The starting design was a 65-residue helical minibinder against the CI repressor of phage 186 and others from Enterobacterales. The target sequence may cover only one domain.

Target: MEWLVTGAGRKFDDGQLDIFKIPKKKLIDGQLFDANYLMFDKAFFLPSQPQMKEPQVILDGEIQYIADCKFAEVYDGKWLVDIEGKISIRDLTRIPIRRVRVSGVGMAFDCELDDIKVLARIVMTCS

Starting design: SESEAELERKYLKYEVQLFASNDDASEDEQIAFLLRLRGATRSERIELYKEAHRRYKALLRRRAQ

Backbone model:
């Protein structure tokens, strides 16, 4: 089953812990930079909860986020997005007919969902 | 009245804060801490999460100097 792990959150192969080795990224001035890794205990995921498929840790200043880069659809919540080449973490609110309200940084605005690139779903915020 | 899982999720962020924010924490240090959590009783596990939180706050204070 080890070959089923995601590329970003590989299962630690000690046979006993089910620890993820999660890439850490620093978000600086709209860009992501690779850093070291977070070791994360898979036992935290309860049987009734969806498991992350491609987890990453994003550091934005003094706030730590855990994100999943694999998701089926964009829904209301906190997301890592690329807007005109600048990467940021934003609150998205779906508006009918493939539109979204983008908020959480400066002035809120509406756009078509296809006007932005959604990179990951924010699963946990640590602040 | 909180479920055990909900309580542990509530404290898990302290461990994430400590090791995600500390660039000098090795994989071996992180694994050692996770093994302590796995071997601990529930009350011991809660104290370990509080330890992680205290270490995180100490890290922030050092960076502010």
């Amino acid at each position: 089953m080890e070959w089923l792990v995601t590329g970003a959150g590989r299962k630690f192969d000690d046979g006993q812990l089910d620890i993820f080795k999660i890439p850490k990224k620093k978000l600086i001035d709209g860009q992501l930079f690779d850093a070291n890794y977070l070791m994360f205990d898979k036992a935290f995921f309860l049987p009734s909860q969806p498991q992350m498929k491609e987890p990453q840790v994003i550091l934005d200043g003094e706030i730590q986020y855990i994100a999943d880069c694999k998701f089926a659809e964009v829904y209301d919540g906190k997301w890592l997005v690329d807007i005109e080449g600048k990467i940021s973490i934003r609150d998205l609110t779906r508006i009918p007919i493939r539109r979204v309200r983008v908020s959480g940084v400066g002035m809120a605005f509406d756009c078509e969902l296809d006007d932005i690139k959604v990179l990951a779903r924010i699963v946990m915020t640590c602040s | 009245s909180e479920s055990e899982a909900e309580l542990e999720r509530k404290y898990l962020k302290y461990e994430v804060q400590l090791f995600a924010s500390n660039d000098d924490a090795s994989e071996d240090e992180q694994i050692a801490f996770l093994l302590r959590l796995r071997g601990a009783t529930r009350s011991e596990r809660i104290e370990l999460y509080k330890e992680a939180h205290r270490r995180y706050k100490a890290l922030l204070r050092r960076r502010a100097q």

The binder's first helix lay against target Phe40, Met124 and Cys126, and its second covered a hydrophobic patch around target Leu17, Ile19 and Met39. Acidic residues in and just after the connecting loop paired with target lysines, while the third helix reached target Glu62 and Gln64. All structures and effects here were computed by a prediction model, with nothing measured in a lab.

## Design 1: Leu60→Asn

Binder Leu60, in helix 3, rested against target Glu62. Predicted affinity was essentially unchanged with asparagine, so the starting sequence remained the working design. Asn60 only grazed Glu62, and binder Tyr56 lost its hydrogen bond to target Gln64, while some packing appeared elsewhere. The leucine contact probably contributed little.

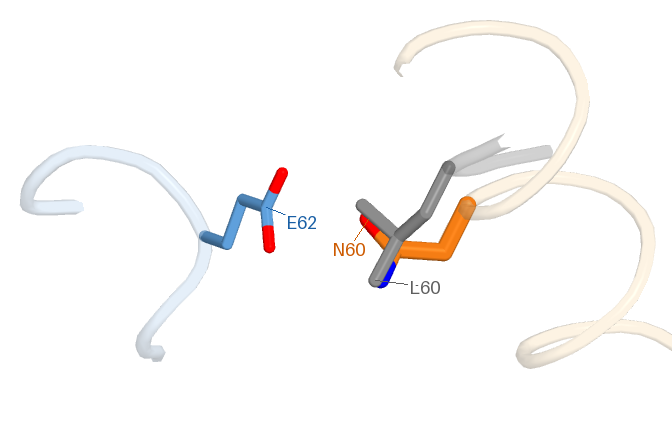
Leu60→Asn beside target Glu62, with the old side chain in gray, the new one in orange and target residues in blue. Each close-up shows one of several predicted models, with close polar atoms joined by dashes; the description keeps to bonds found in a majority of the models.

## Design 2: Gln30→Lys

In helix 2, binder Gln30 hydrogen-bonded to the backbone of target Tyr37 and Met39. Lysine was predicted to diminish binding. It still leaned on Met39 but made neither bond, suggesting that this exposed backbone suited an amide, which can both donate and accept hydrogen bonds.

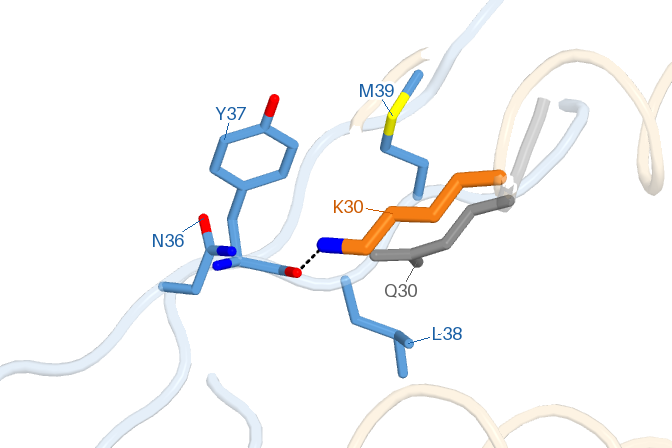
Gln30→Lys with target Asn36, Tyr37, Leu38 and Met39.

## Design 3: Gln17→Phe

Binder Gln17, in helix 1, touched target Cys126. With phenylalanine there, predicted affinity decreased. The ring kept that contact, but binder Val16 came away from Cys126 and binder Leu12 from target Phe40. The extra bulk may have unseated the helix.

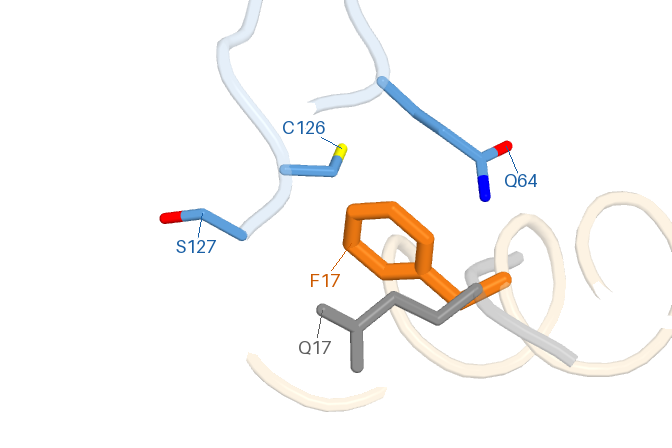
Gln17→Phe near target Gln64, Cys126 and Ser127.

## Design 4: Ala20→Ile

The backbone of binder Ala20, late in helix 1, formed a hydrogen bond with target Lys24. The mutation to isoleucine lowered predicted affinity. The complex could not be modelled reliably, so its contacts offered no explanation, although a branched side chain may have lacked room.

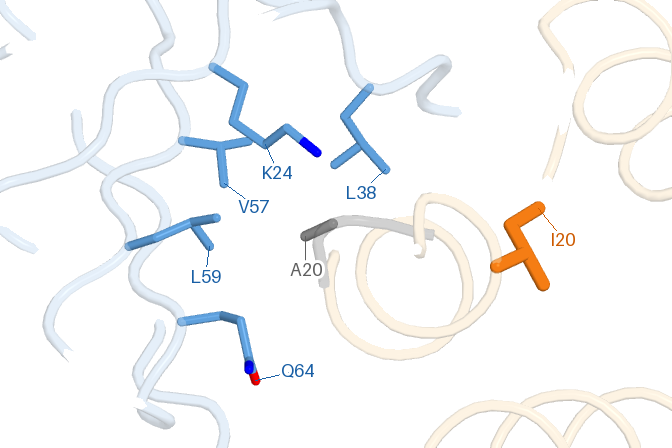
Ala20→Ile laid onto the earlier pose, among target Lys24, Leu38, Val57, Leu59 and Gln64.

## Design 5: Leu12→Gln

Binder Leu12 made hydrophobic contact from helix 1 with target Phe40 and Met124. Glutamine was predicted to boost binding, and this became the working design. Gln12 lay against target Phe40 and Phe44 and hydrogen-bonded to the Phe44 backbone. Binder Leu37 also reached Phe44, and the backbone of binder Phe19 bonded to target Lys24. Glutamine likely preserved packing while satisfying a backbone group that leucine could not.

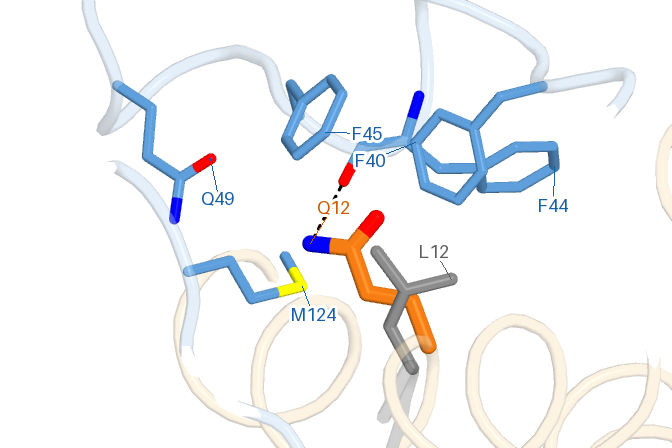
Leu12→Gln among target Phe40, Phe44, Phe45, Gln49 and Met124.

## Design 6: Asp24→Glu

Binder Asp24, in the loop after helix 1, had no lasting contact with the target. Lengthening it to glutamate decreased predicted affinity. Glu24 found no partner either, and the hydrogen bonds just gained by binder Gln12 and Phe19 disappeared. Direct contacts did not explain this, but the loop's shape may have changed.

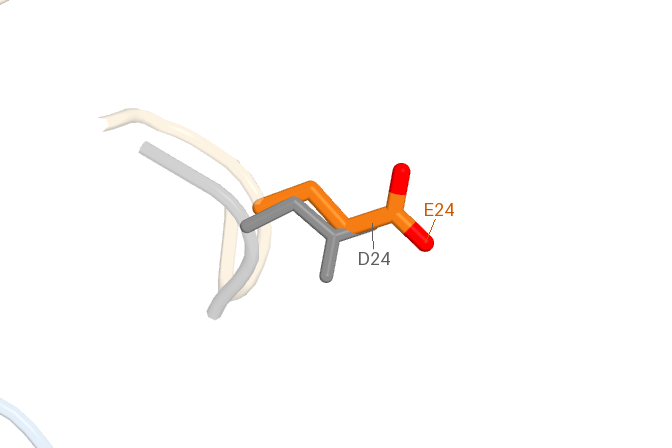
Asp24→Glu, with no target residue close enough to draw.

## Design 7: Arg45→Ala

From helix 3, binder Arg45 lay against target Phe44 in the working design. Trimming it to alanine was predicted to diminish binding sharply. No trustworthy placement of the binder emerged, leaving the cause uncertain. The long side chain may have covered the aromatic ring or supported the binder's fold.

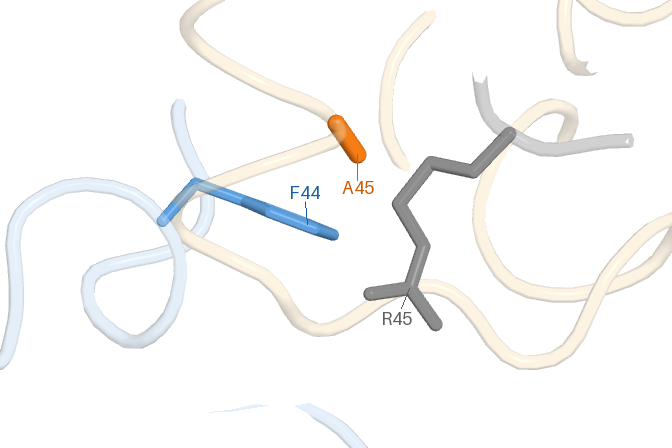
Arg45→Ala laid onto the earlier pose, beside target Phe44.

## Design 8: Glu27→Gln

Binder Glu27, early in helix 2, formed a salt bridge with target Lys21 and touched target Met39. Predicted affinity fell with the neutral amide. Gln27 retained only the Met39 contact. Since the side chains are similar in size, the missing charge was the likely cause.

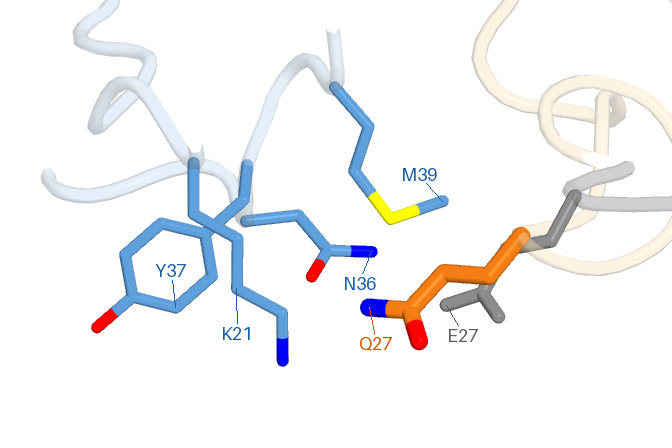
Glu27→Gln with target Lys21, Asn36, Tyr37 and Met39.

## Design 9: Asp23→Ser

In the binder's first loop, Asp23 made salt bridges with target Lys24 and Lys26. Serine brought a large decrease in predicted affinity. It merely touched Lys24, and binder Gln12, Lys13 and Val16 all lost contacts. The charge pairing probably helped hold helix 1 in position.

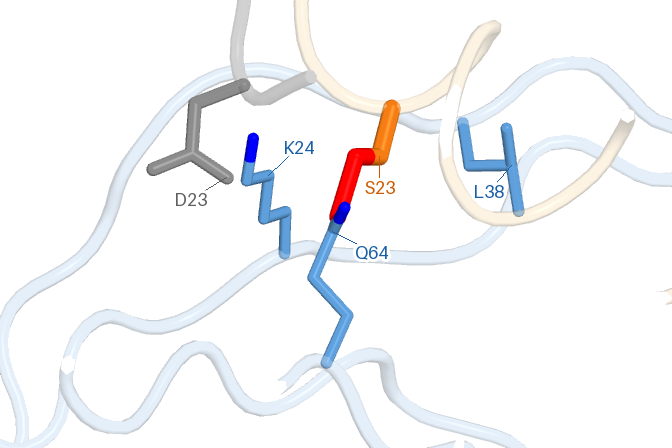
Asp23→Ser near target Lys24, Leu38 and Gln64, with the old binder laid onto the new pose.

## Design 10: Glu15→Tyr

Binder Glu15, in helix 1, only brushed target Met39. Predicted affinity increased with tyrosine, which joined Gln12 in the working design. Tyr15 nestled against target Leu38, Met39 and Phe45 and hydrogen-bonded to the Met39 backbone. A ring with a polar tip apparently suited this mix of greasy side chains and open backbone, outweighing losses such as the contact between binder Val16 and target Phe40.

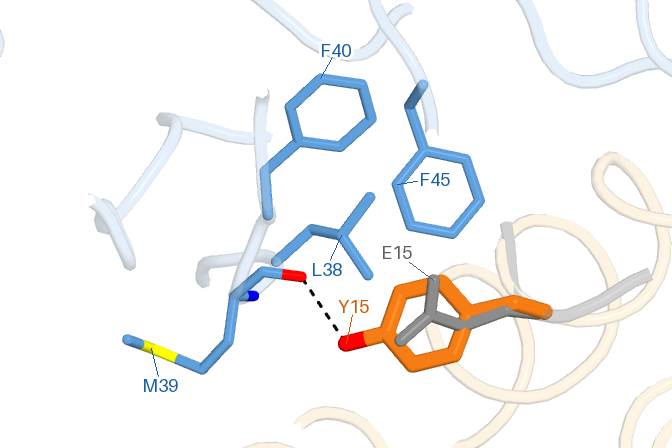
Glu15→Tyr among target Leu38, Met39, Phe40 and Phe45.

## Design 11: Ala5→Glu

Near the start of helix 1, binder Ala5 did not consistently reach the target. Glutamate was predicted to boost binding and was carried into the working design. Glu5 touched target Leu46, and binder Arg9 now met target Leu46 and Gln49. No new salt bridge appeared, so the benefit may have come from extending the interface along this target loop.

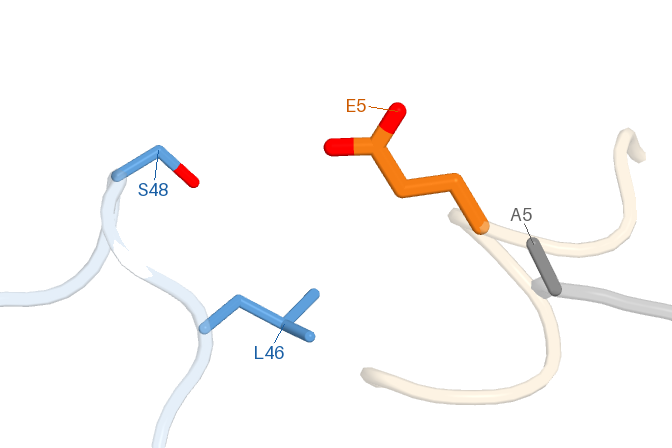
Ala5→Glu beside target Leu46 and Ser48.

## Design 12: Arg38→Gln

Binder Arg38, in helix 2, formed a salt bridge with target Asp41 and a hydrogen bond to the backbone of target Gly15. This mutation reduced predicted affinity. Gln38 lost both interactions and settled against target Leu17, presumably lacking the reach and charge to replace arginine.

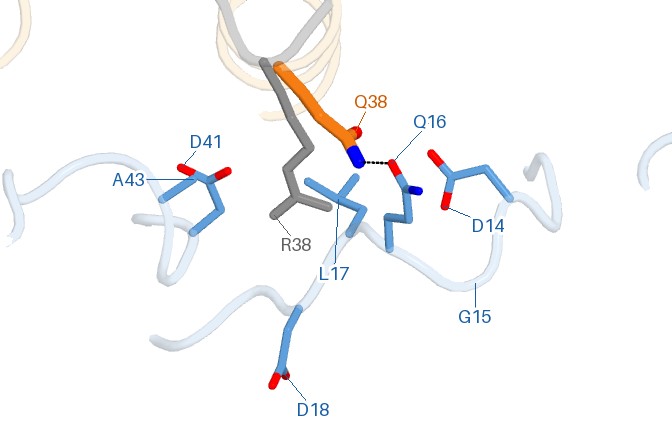
Arg38→Gln with nearby target residues including Gly15, Leu17 and Asp41.

## Design 13: Gln12→Ala

By now, binder Gln12 in helix 1 hydrogen-bonded to target Gln49 as well as the Phe44 backbone. Alanine was predicted to diminish binding. It touched target Phe45 but formed neither bond. Glutamine had thus outperformed both a large and a small nonpolar residue, pointing to its amide as the useful feature.

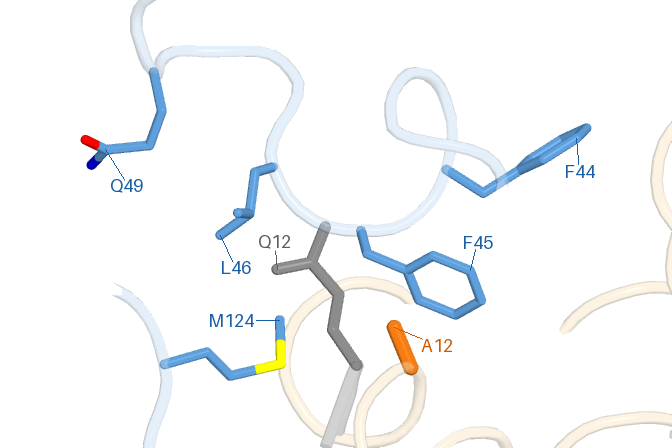
Gln12→Ala among target Phe44, Phe45, Leu46, Gln49 and Met124.

## Design 14: Ile31→Phe

Binder Ile31, in helix 2, sat on target Ile19 and Met39. The larger phenylalanine decreased predicted affinity. It kept those contacts and added target Leu17, but binder Leu35 left Ile19, and binder Arg9 and Gln12 lost target Gln49. Accommodating the ring may have shifted the binder at a cost elsewhere.

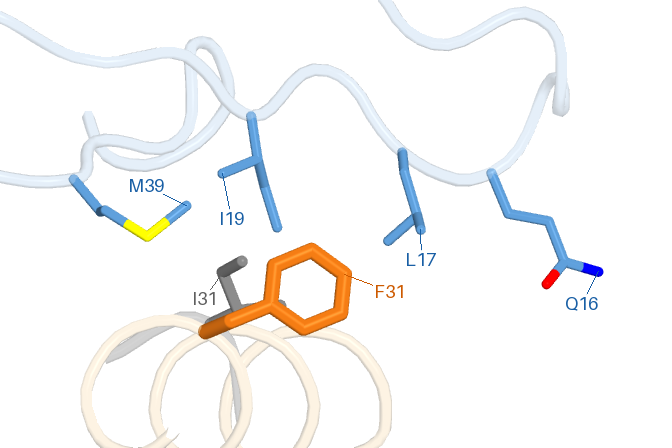
Ile31→Phe with target Gln16, Leu17, Ile19 and Met39.

## Design 15: Leu34→Arg

Binder Leu34, in helix 2, was surrounded by target Ile19, Met39, Phe40 and Asp41. Predicted affinity dropped steeply with arginine. Arg34 made a salt bridge to Asp41 and touched target Phe44, but abandoned the leucine's hydrophobic partners. The new charge pair seemingly could not repay that lost packing.

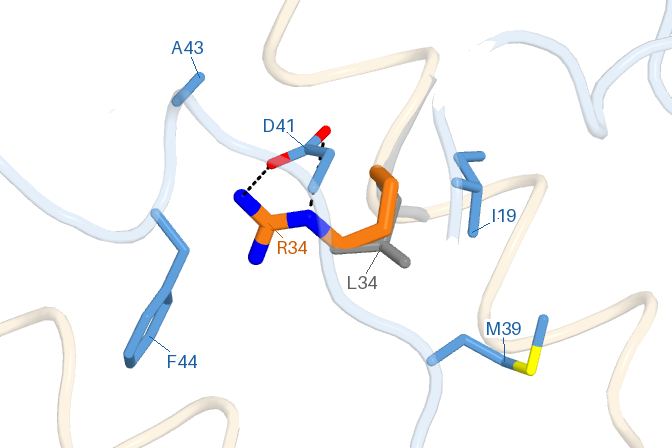
Leu34→Arg near target Ile19, Met39, Asp41 and Phe44, with the old binder laid onto the new pose.

## Design 16: Tyr49→Ala

In helix 3, binder Tyr49 leaned on target Phe44. Removing its ring was predicted to diminish binding. Ala49 had no stable target contact, and binder Arg9 and Gln12 lost their hold on target Gln49. The tyrosine may have helped steady that target loop against helix 1.

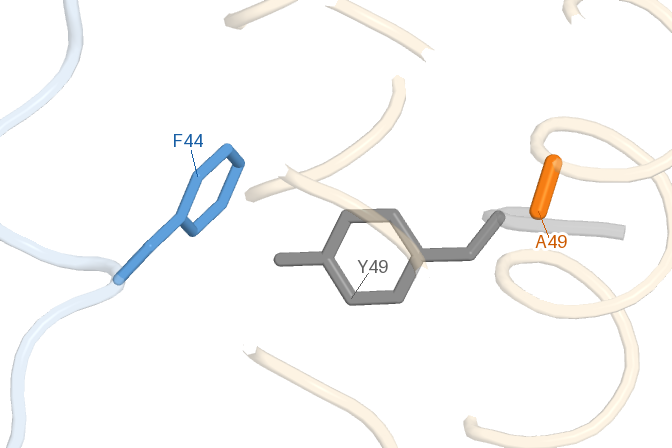
Tyr49→Ala beside target Phe44.

## The final design and what the predictions favored

Design 11 was the best overall, carrying Ala5→Glu + Leu12→Gln + Glu15→Tyr. Its predicted affinity was far above that of the starting design, and its interface was modelled with confidence.

Final design: SESEEELERKYQKYYVQLFASNDDASEDEQIAFLLRLRGATRSERIELYKEAHRRYKALLRRRAQ

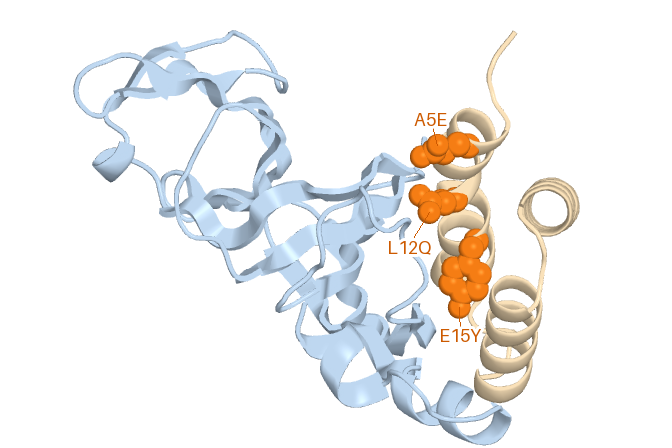
The whole final complex, with the target in pale blue, the binder in pale orange and the side chains from Ala5→Glu + Leu12→Gln + Glu15→Tyr as orange spheres.

The predictions favored an aliphatic core, with binder Ile31 and especially Leu34 on target Ile19 and Met39. Around it, they favored side chains that both pack and hydrogen-bond to target backbone: binder Gln12 at Phe44, and binder Tyr15 and Gln30 at Met39. Complementary charges framed the site, pairing binder Asp23, Glu27 and Arg38 with target Lys24, Lys21 and Asp41, respectively. Near the target loop bearing Phe44 and Leu46, binder Glu5, Arg45 and Tyr49 were each preferred to alanine.

The same predictions argued against adding bulk at binder positions 17, 20 and 31, placing a positive charge at 30 or 34, neutralizing the salt bridges, or lengthening binder Asp24. A new contact was not enough when it displaced established packing or hydrogen bonds.